The target is the phage gp6-like head-tail connector protein, with this sequence, possibly a single domain: MVVTLKEAKQYLRVDSSDEDESIVQFMCTAECLILDVSRRSAEELEAYEDIVRTAELYAIAYLYEHREEANHRAMTETLKYLLFSVRKEAF

Our starting binder is a nanobody, numbered sequentially along its chain: ELQLVESGGGLVQAGGSLTVSCAASGRTFGILSLAWSRQAPGKERELVAGINSRGKTYYADTVKGRFTISRDNAKNTLYLQMNSLKPEDTAMYYCAAGVGLFPSREELYDYWGQGTQVTVSG

In silico complex, binder last:
């Protein structure tokens, strides 16, 4: 998408590689959610880099801090709000 | 920590075929997106092929139909099969790895190898 592992770790203030596998998994989950909410391909989202970066970092940080929760509805609702302006209409 | 080492480069005649390989060490290979980039002398680096952790592929228009990217997660190895090679394919070929299902730009890749030279004569 638009956030690298290096950028995600800087945002989370993580200096070691001990959690890299978990952070990579959160980044993949965040990407899938953003694609679902926006109804756009990763290529199409390149035109919306600033908004997508905000949404990616929000989702990664949320997952990082709430990894034990079974339901992330609050995160999904916030993503819908953040991505409203880039969302592709269903036709 | 992931390390990438390319091999299999060499001299080949125009119209020929060559496979380059990228061996990876580290725990995260199977969950990363992988790519091949190339740089000819005096030119900017160019992403030529990519493959994500779910097997979806990307090809630059300049190589589409001639190059095939593949990965073997059991061997931690990325491949590029190059067919119908042209002199303009002459370049240093780099293996790259990054996070995301389809990182489309070179700055989105966190890990890079040292490169392997492919030279196409004729």
């Amino acid at each position: 998408m638009v956030v690298t592992l290096k950028e995600a770790k800087q945002y989370l203030r993580v200096d070691s590689s001990d959690e890299d596998e978990s952070i990579v998994q959160f980044m993949c989950t965040a990407e899938c959610l953003i694609l679902d909410v926006s109804r756009r391909s990763a290529e199409e989202l390149e035109a919306y880099e600033d908004i997508v970066r905000t949404a990616e970092l929000y989702a990664i940080a949320y997952l990082y801090e709430h990894r034990e929760e079974a339901n992330h509805r609050a995160m999904t609702e916030t993503l819908k709000y953040l991505l409203f302006s880039v969302r592709k209409e269903a036709f | 920590e992931l390390q990438l080492v390319e091999s299999g480069g060499g001299l080949v005649q125009a119209g020929g075929s060559l496979t380059v390989s990228c061996a990876a060490s580290g725990r995260t290979f199977g969950i990363l997106s992988l790519a091949w980039s190339r740089q000819a002398p005096g030119k900017e680096r160019e992403l030529v092929a990519g493959i994500n952790s779910r097997g979806k592929t990307y090809y630059a228009d300049t190589v589409k139909g001639r190059f095939t990217i593949s990965r073997d997660n059991a061997k931690n190895t990325l491949y590029l099969q190059m067919n119908s090679l042209k002199p303009e394919d002459t370049a240093m070929y780099y293996c790259a790895a990054g996070v995301g299902l389809f990182p489309s730009r070179e700055e989105l890749y966190d890990y890079w190898g040292q490169g392997t030279q492919v030279t196409v004569s004729g």

Every structure and binding outcome here comes from prediction, and none has been measured.

We begin with R105Y, in the binder's CDR3. On this prediction, the edit would make binding far weaker than in the starting design, our current lead. Binder R105 forms a salt bridge with target E49, and with tyrosine there, the model cannot place the nanobody reliably. Tyrosine is large and can donate a hydrogen bond, but it has no positive charge to offer a glutamate, which is probably what is missed.

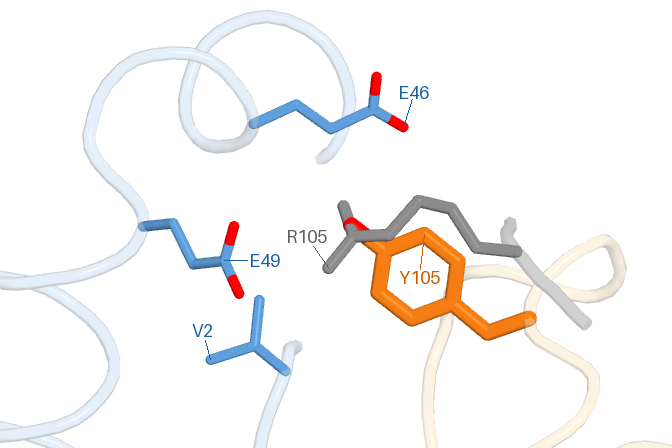
R105Y beside target V2, E46 and E49, with the old side chain in gray, the new one in orange and target residues in blue. Each close-up shows one of several predicted models, with close polar atoms joined by dashes; the text counts only contacts that most of the models share.

At the same position, R105T appears in this model to leave the binder much worse at binding the target. Again the bridge to target E49 is removed, and no dependable complex emerges. Threonine is polar, but short and neutral, so polarity alone seems a poor substitute for arginine's reach and charge.

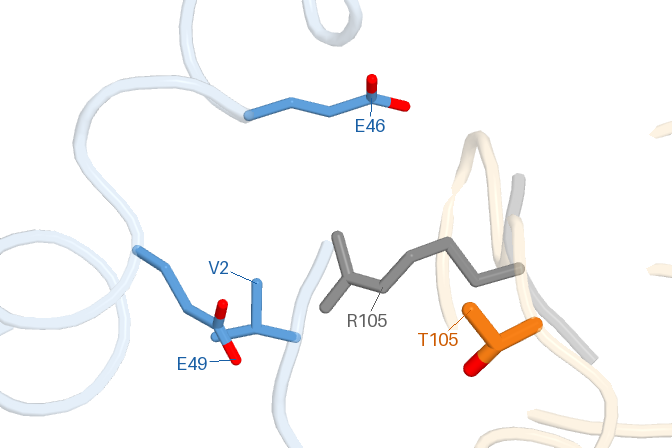
R105T, shown with target V2, E46 and E49.

For the variant pairing R54F in CDR2 with D110N in CDR3, the interface is predicted to bind far worse. In the current lead, binder R54 only grazes target C32, while binder D110 rests against target T4 and L5 and hydrogen-bonds to the backbone of L5 and K6. The variant has no trustworthy placement. D110 has more to lose, but this pair cannot tell us which edit is responsible.

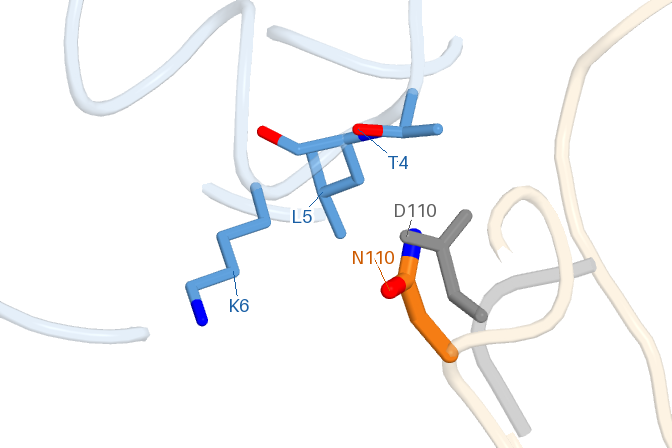
The D110N edit near target T4, L5 and K6.

D110L, on its own, is a large predicted loss for binding, and it leaves the nanobody's position uncertain. An aspartate can accept hydrogen bonds from backbone NH groups, which are often exposed where a helix begins, as one does at target L5 and K6. Leucine has a similar branched shape but no acceptor atoms, so it presumably leaves those groups without a partner.

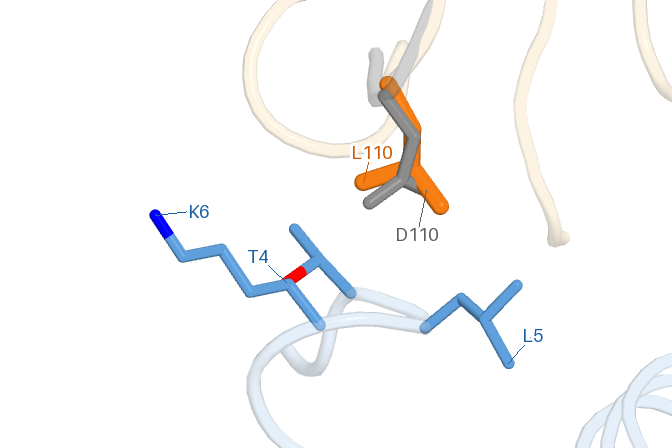
D110L laid onto the earlier design's pose, with target T4, L5 and K6.

Per the model, binding after R105D moves sharply downward relative to the current lead. The binder's salt bridge to target E49 is no longer possible, and no clear binding arrangement is found. Aspartate would bring negative charge toward a glutamate, so repulsion may contribute. The neutral replacements also fare very badly, though, which points to losing arginine as the common cause.

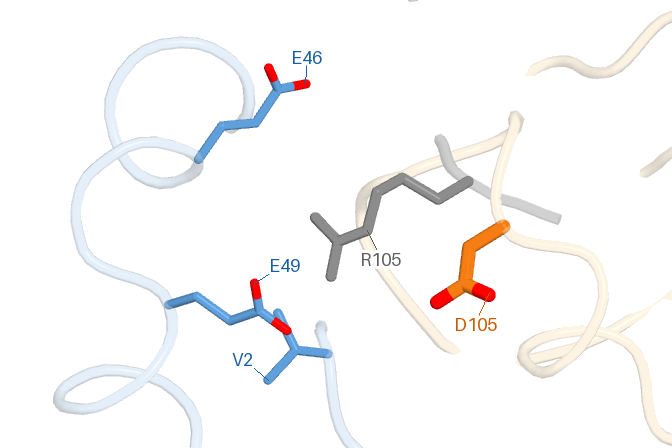
R105D alongside target V2, E46 and E49.

Now take G100Y and L101K together, both in CDR3. On this prediction, they would make binding weaker. Binder G100 sits at the edge of contact with target M1 and E31, and binder L101 leans on E31 and hydrogen-bonds to it through its own backbone. The variant cannot be docked with confidence. Tyrosine may crowd the site, or lysine may pack less well than leucine, and we cannot separate the two.

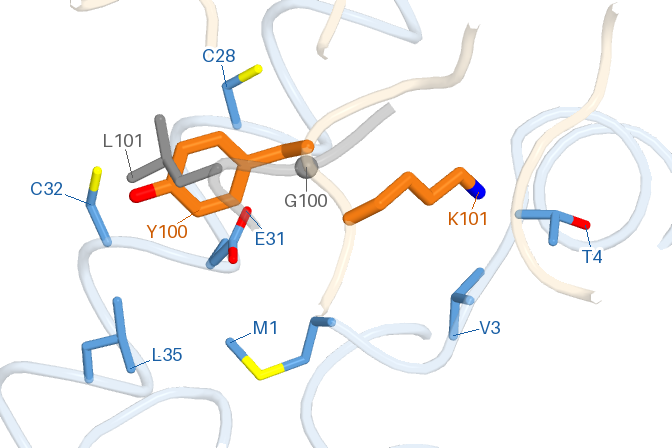
G100Y and L101K laid onto the earlier design's pose, with target M1, V3, T4, C28, E31, C32 and L35.

In this model, Y111V appears to leave the binder far worse at binding the target. This tyrosine, at the end of CDR3, only brushes target L5 and D20, yet with valine the model settles on no reliable complex. Such light contacts do not explain so large an effect. Perhaps the aromatic ring helps support the loop.

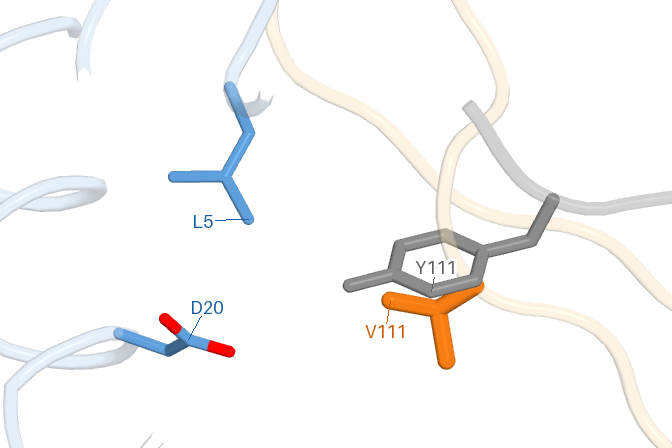
Y111V next to target L5 and D20.

For the variant with V99M and E107V, both in CDR3, the modelled interface binds worse. Binder V99 nestles against target V24 and M27, a hydrophobic patch on a helix, while binder E107 hardly reaches target T4. After the edits, the placement is too uncertain to read contacts from. A long, flexible methionine may fit the patch less neatly than valine, although either edit could be the cause.

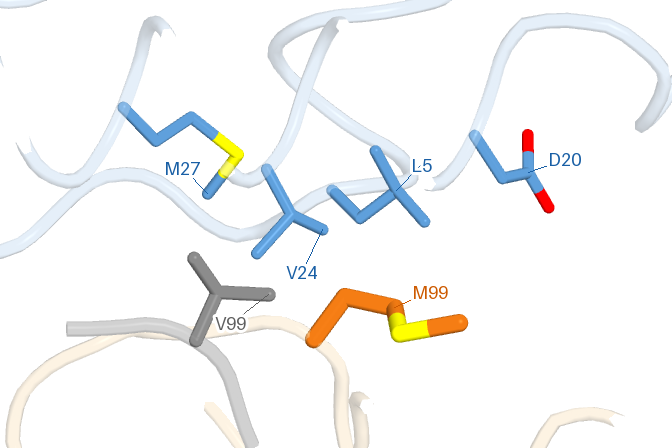
The V99M edit among target L5, D20, V24 and M27.

G100S is a predicted gain for binding, and this variant becomes the current lead. Where glycine merely skimmed target M1 and E31, serine hydrogen-bonds to the backbone of M1. Its neighbors adjust too. Binder L101 gains contact with target A42 but loses its backbone hydrogen bond to E31, and binder F102 trades target E43 for M1 and A42. The benefit could come from the new bond, from the resettled loop, or from both.

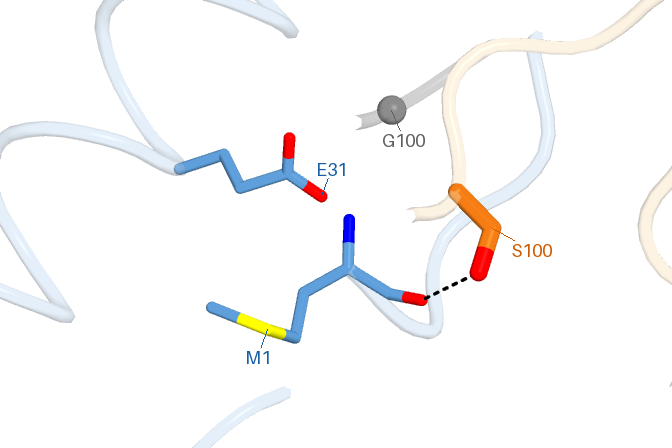
G100S, shown with target M1 and E31.

Per the model, binding after I31L, in CDR1, moves upward, so the edit joins S100 in the current lead. Both the isoleucine and the leucine lie against target V24, Q25 and C28, so the contacts alone do not explain the gain. Leucine branches one carbon farther from the backbone, and that shape may sit more comfortably on this helix.

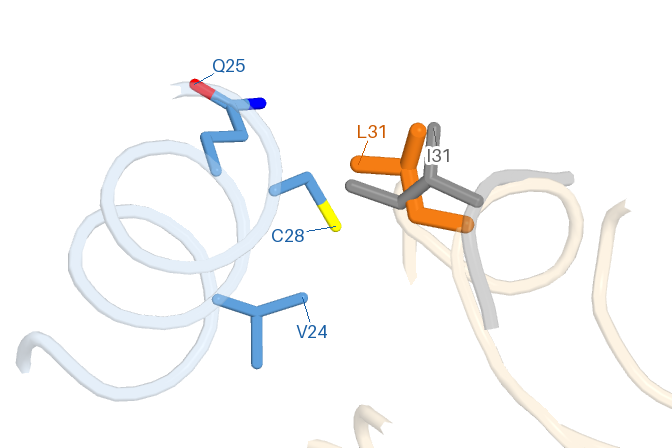
I31L facing target V24, Q25 and C28.

On this prediction, S100I would make binding much weaker. Isoleucine gives up the hydrogen bond to the backbone of target M1 and makes only glancing contact with M1 and E31. Binder V99 and L101 pick up contact with M1, but binder F102 comes away from target M1 and A42, and binder R105 loses a salt bridge that the current lead makes with target E46. A bulky, branched side chain here seems to disturb the surrounding loop.

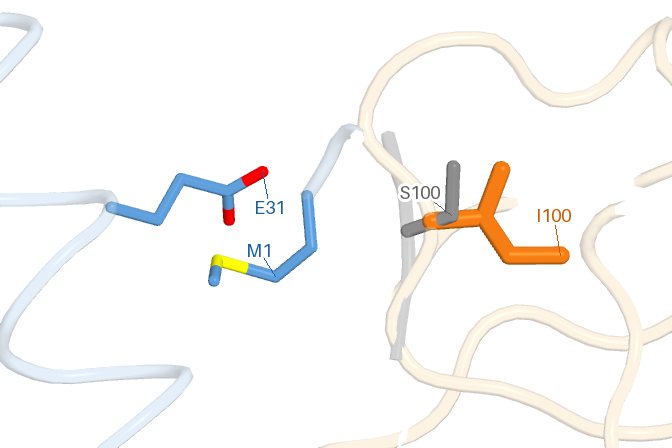
S100I beside target M1 and E31.

In this model, S100G appears to leave the binder no better or worse at binding the target, and the current lead keeps its serine. Glycine loses the hydrogen bond and returns to faint contact with target M1 and E31. Recall that serine ranked above glycine before I31L came in. The contacts do not explain the difference, but it suggests that small size matters more consistently here than the hydrogen bond does.

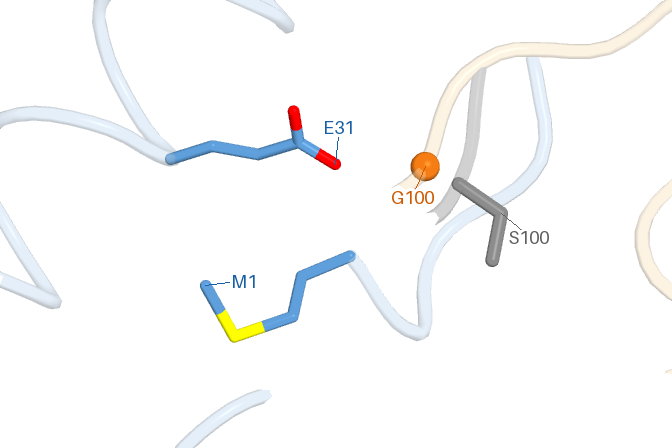
S100G near target M1 and E31.

For the variant combining F102L and Y111W in CDR3, the interface is predicted to bind better, and both edits enter the current lead. Binder F102 lay against target M1, A42 and E46, whereas leucine meets A42, E43 and E46. At binder position 111, tryptophan keeps the contact that tyrosine by now has with target L5, but drops its hydrogen bond to D20.

Elsewhere, binder K56 comes against target E43, binder S100 settles onto target M1, and binder L101 recovers its backbone hydrogen bond to target E31. In exchange, binder R27 loses a backbone hydrogen bond to target E21, and binder L31 and L101 leave target Q25 and A42, respectively. The smaller leucine may let the loop seat better, or the broader ring may cover L5 better, but neither edit is tested alone.

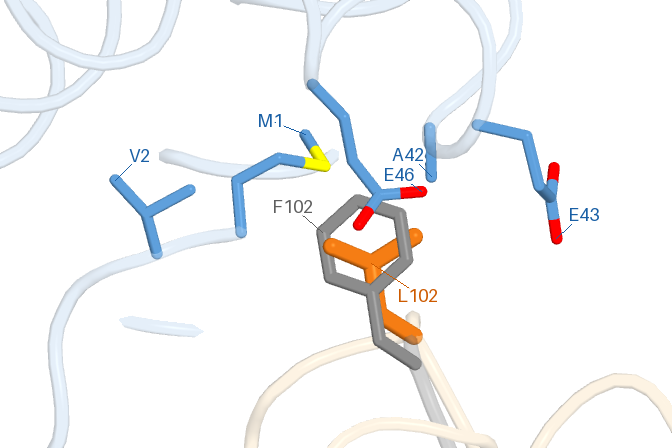
The F102L edit among target M1, V2, A42, E43 and E46.

D110G is a heavy loss for predicted binding. Glycine keeps no consistent contact with the target, so both the packing against T4 and L5 and the hydrogen bonds to the backbone of L5 and K6 disappear. In CDR1, binder R27 swaps packing against target E21 for a backbone hydrogen bond to it, and binder L31 regains target Q25. Those shifts apparently fall well short of replacing the aspartate.

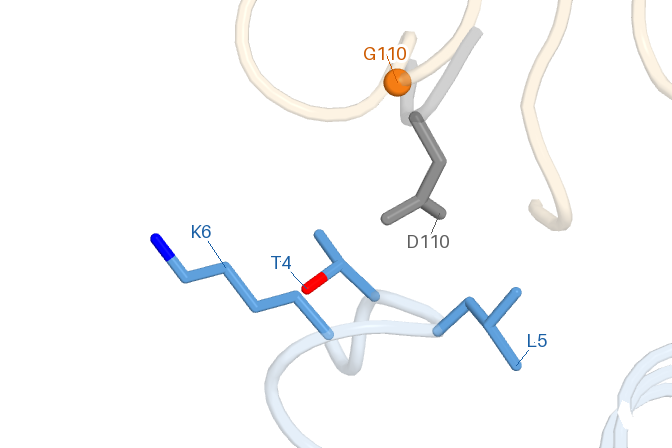
D110G with target T4, L5 and K6.

Per the model, binding after L108W moves downward from the current lead. Binder L108, in CDR3, makes a hydrophobic contact with target V2. Tryptophan, for all its size, only skims target M1, V2 and T4, although binder L102 gains contact with M1. The rigid ring probably cannot tuck in where leucine does, and extra hydrophobic surface is of little use unless it fits.

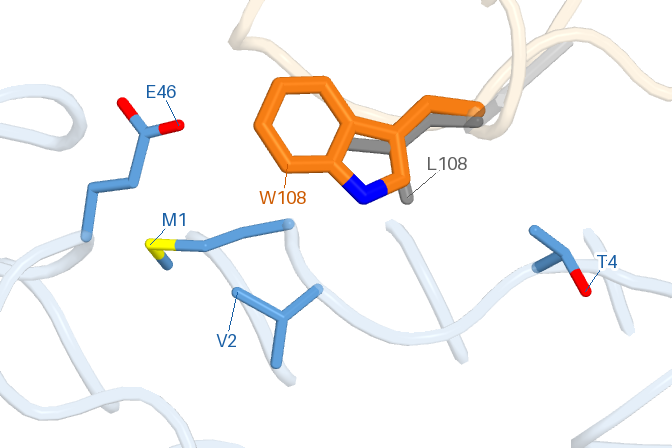
L108W alongside target M1, V2, T4 and E46.

On this prediction, K56S, in CDR2, would make binding essentially no different, and the current lead keeps its lysine. Binder K56 lies against target E43 and forms a salt bridge with it, while serine has no lasting contact. Compare that with binder R105. An exposed salt bridge often earns little more than it costs to take its charges out of water, and that may be the case for K56.

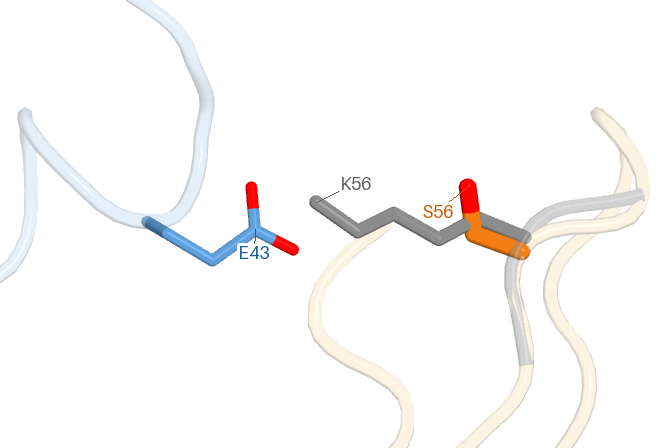
K56S opposite target E43.

In this model, D110N, now by itself, appears to leave the binder far worse at binding the target. Asparagine still touches target L5, but loses T4 and the hydrogen bonds to the backbone of L5 and K6. Binder R27 gains a backbone hydrogen bond to target E21, and binder L31 reaches target Q25, without making up the difference. Asparagine is nearly aspartate's size, so the charged carboxylate itself is probably what this helix end favors.

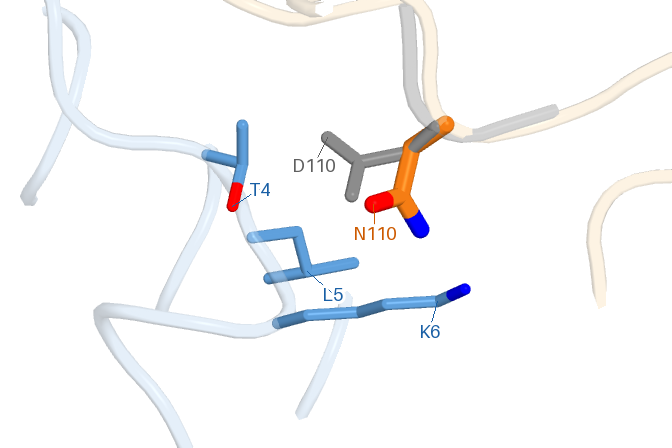
D110N beside target T4, L5 and K6.

For the variant with T28N in CDR1 and S100R in CDR3, the computed interface binds far worse. Binder T28 contacts target E21 and V24, and asparagine keeps only E21. Arginine loses serine's hydrogen bond to target M1, yet it lies against M1 and E31, hydrogen-bonds to the backbone of target V3, and forms salt bridges with target E31 and E56. Meanwhile, binder L101 loses both its packing and its hydrogen bond with target E31, and binder K56 stops packing against target E43. Arginine may win its contacts at its neighbor's expense, though T28N could share the blame.

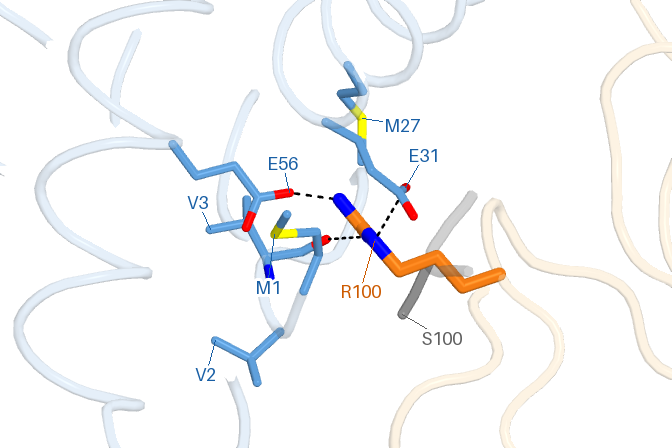
The S100R edit among target M1, V2, V3, M27, E31 and E56.

The best design overall, then, carries I31L, G100S, F102L and Y111W. It is predicted to bind far better than the start, and its interface is modelled with confidence. Here is its sequence: ELQLVESGGGLVQAGGSLTVSCAASGRTFGLLSLAWSRQAPGKERELVAGINSRGKTYYADTVKGRFTISRDNAKNTLYLQMNSLKPEDTAMYYCAAGVSLLPSREELYDWWGQGTQVTVSG

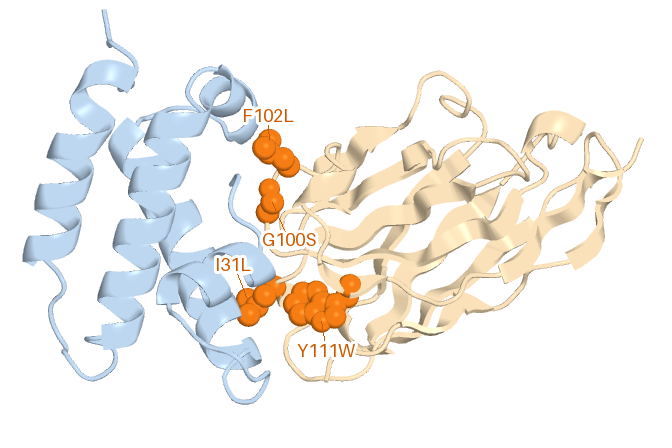
The whole final complex, with the target in pale blue, the binder in pale orange and the side chains that differ from the start as orange spheres.

So what does this target want from a binder? The predictions most clearly favor two charged residues in CDR3: an aspartate at 110 to meet the backbone of target L5 and K6, and an arginine at 105 to pair with target E46 and E49. The bridge from binder K56 to target E43 looks optional.

Around these, they favor moderately sized hydrophobic side chains on the binder: L31 against target V24 and C28, and L108 against target V2. The same seems true of binder V99 against target V24 and M27, L101 against target E31, and L102 against target A42, E43 and E46, though those positions change only in paired edits. Binder position 111 appears to want an aromatic ring beside target L5, and position 100 a small residue, serine or glycine.

The predictions argue against replacing binder D110 or R105, even with something as close as asparagine for aspartate, against shrinking 111 to valine, and against adding bulk at 100 or 108, even when a larger side chain promises new contacts.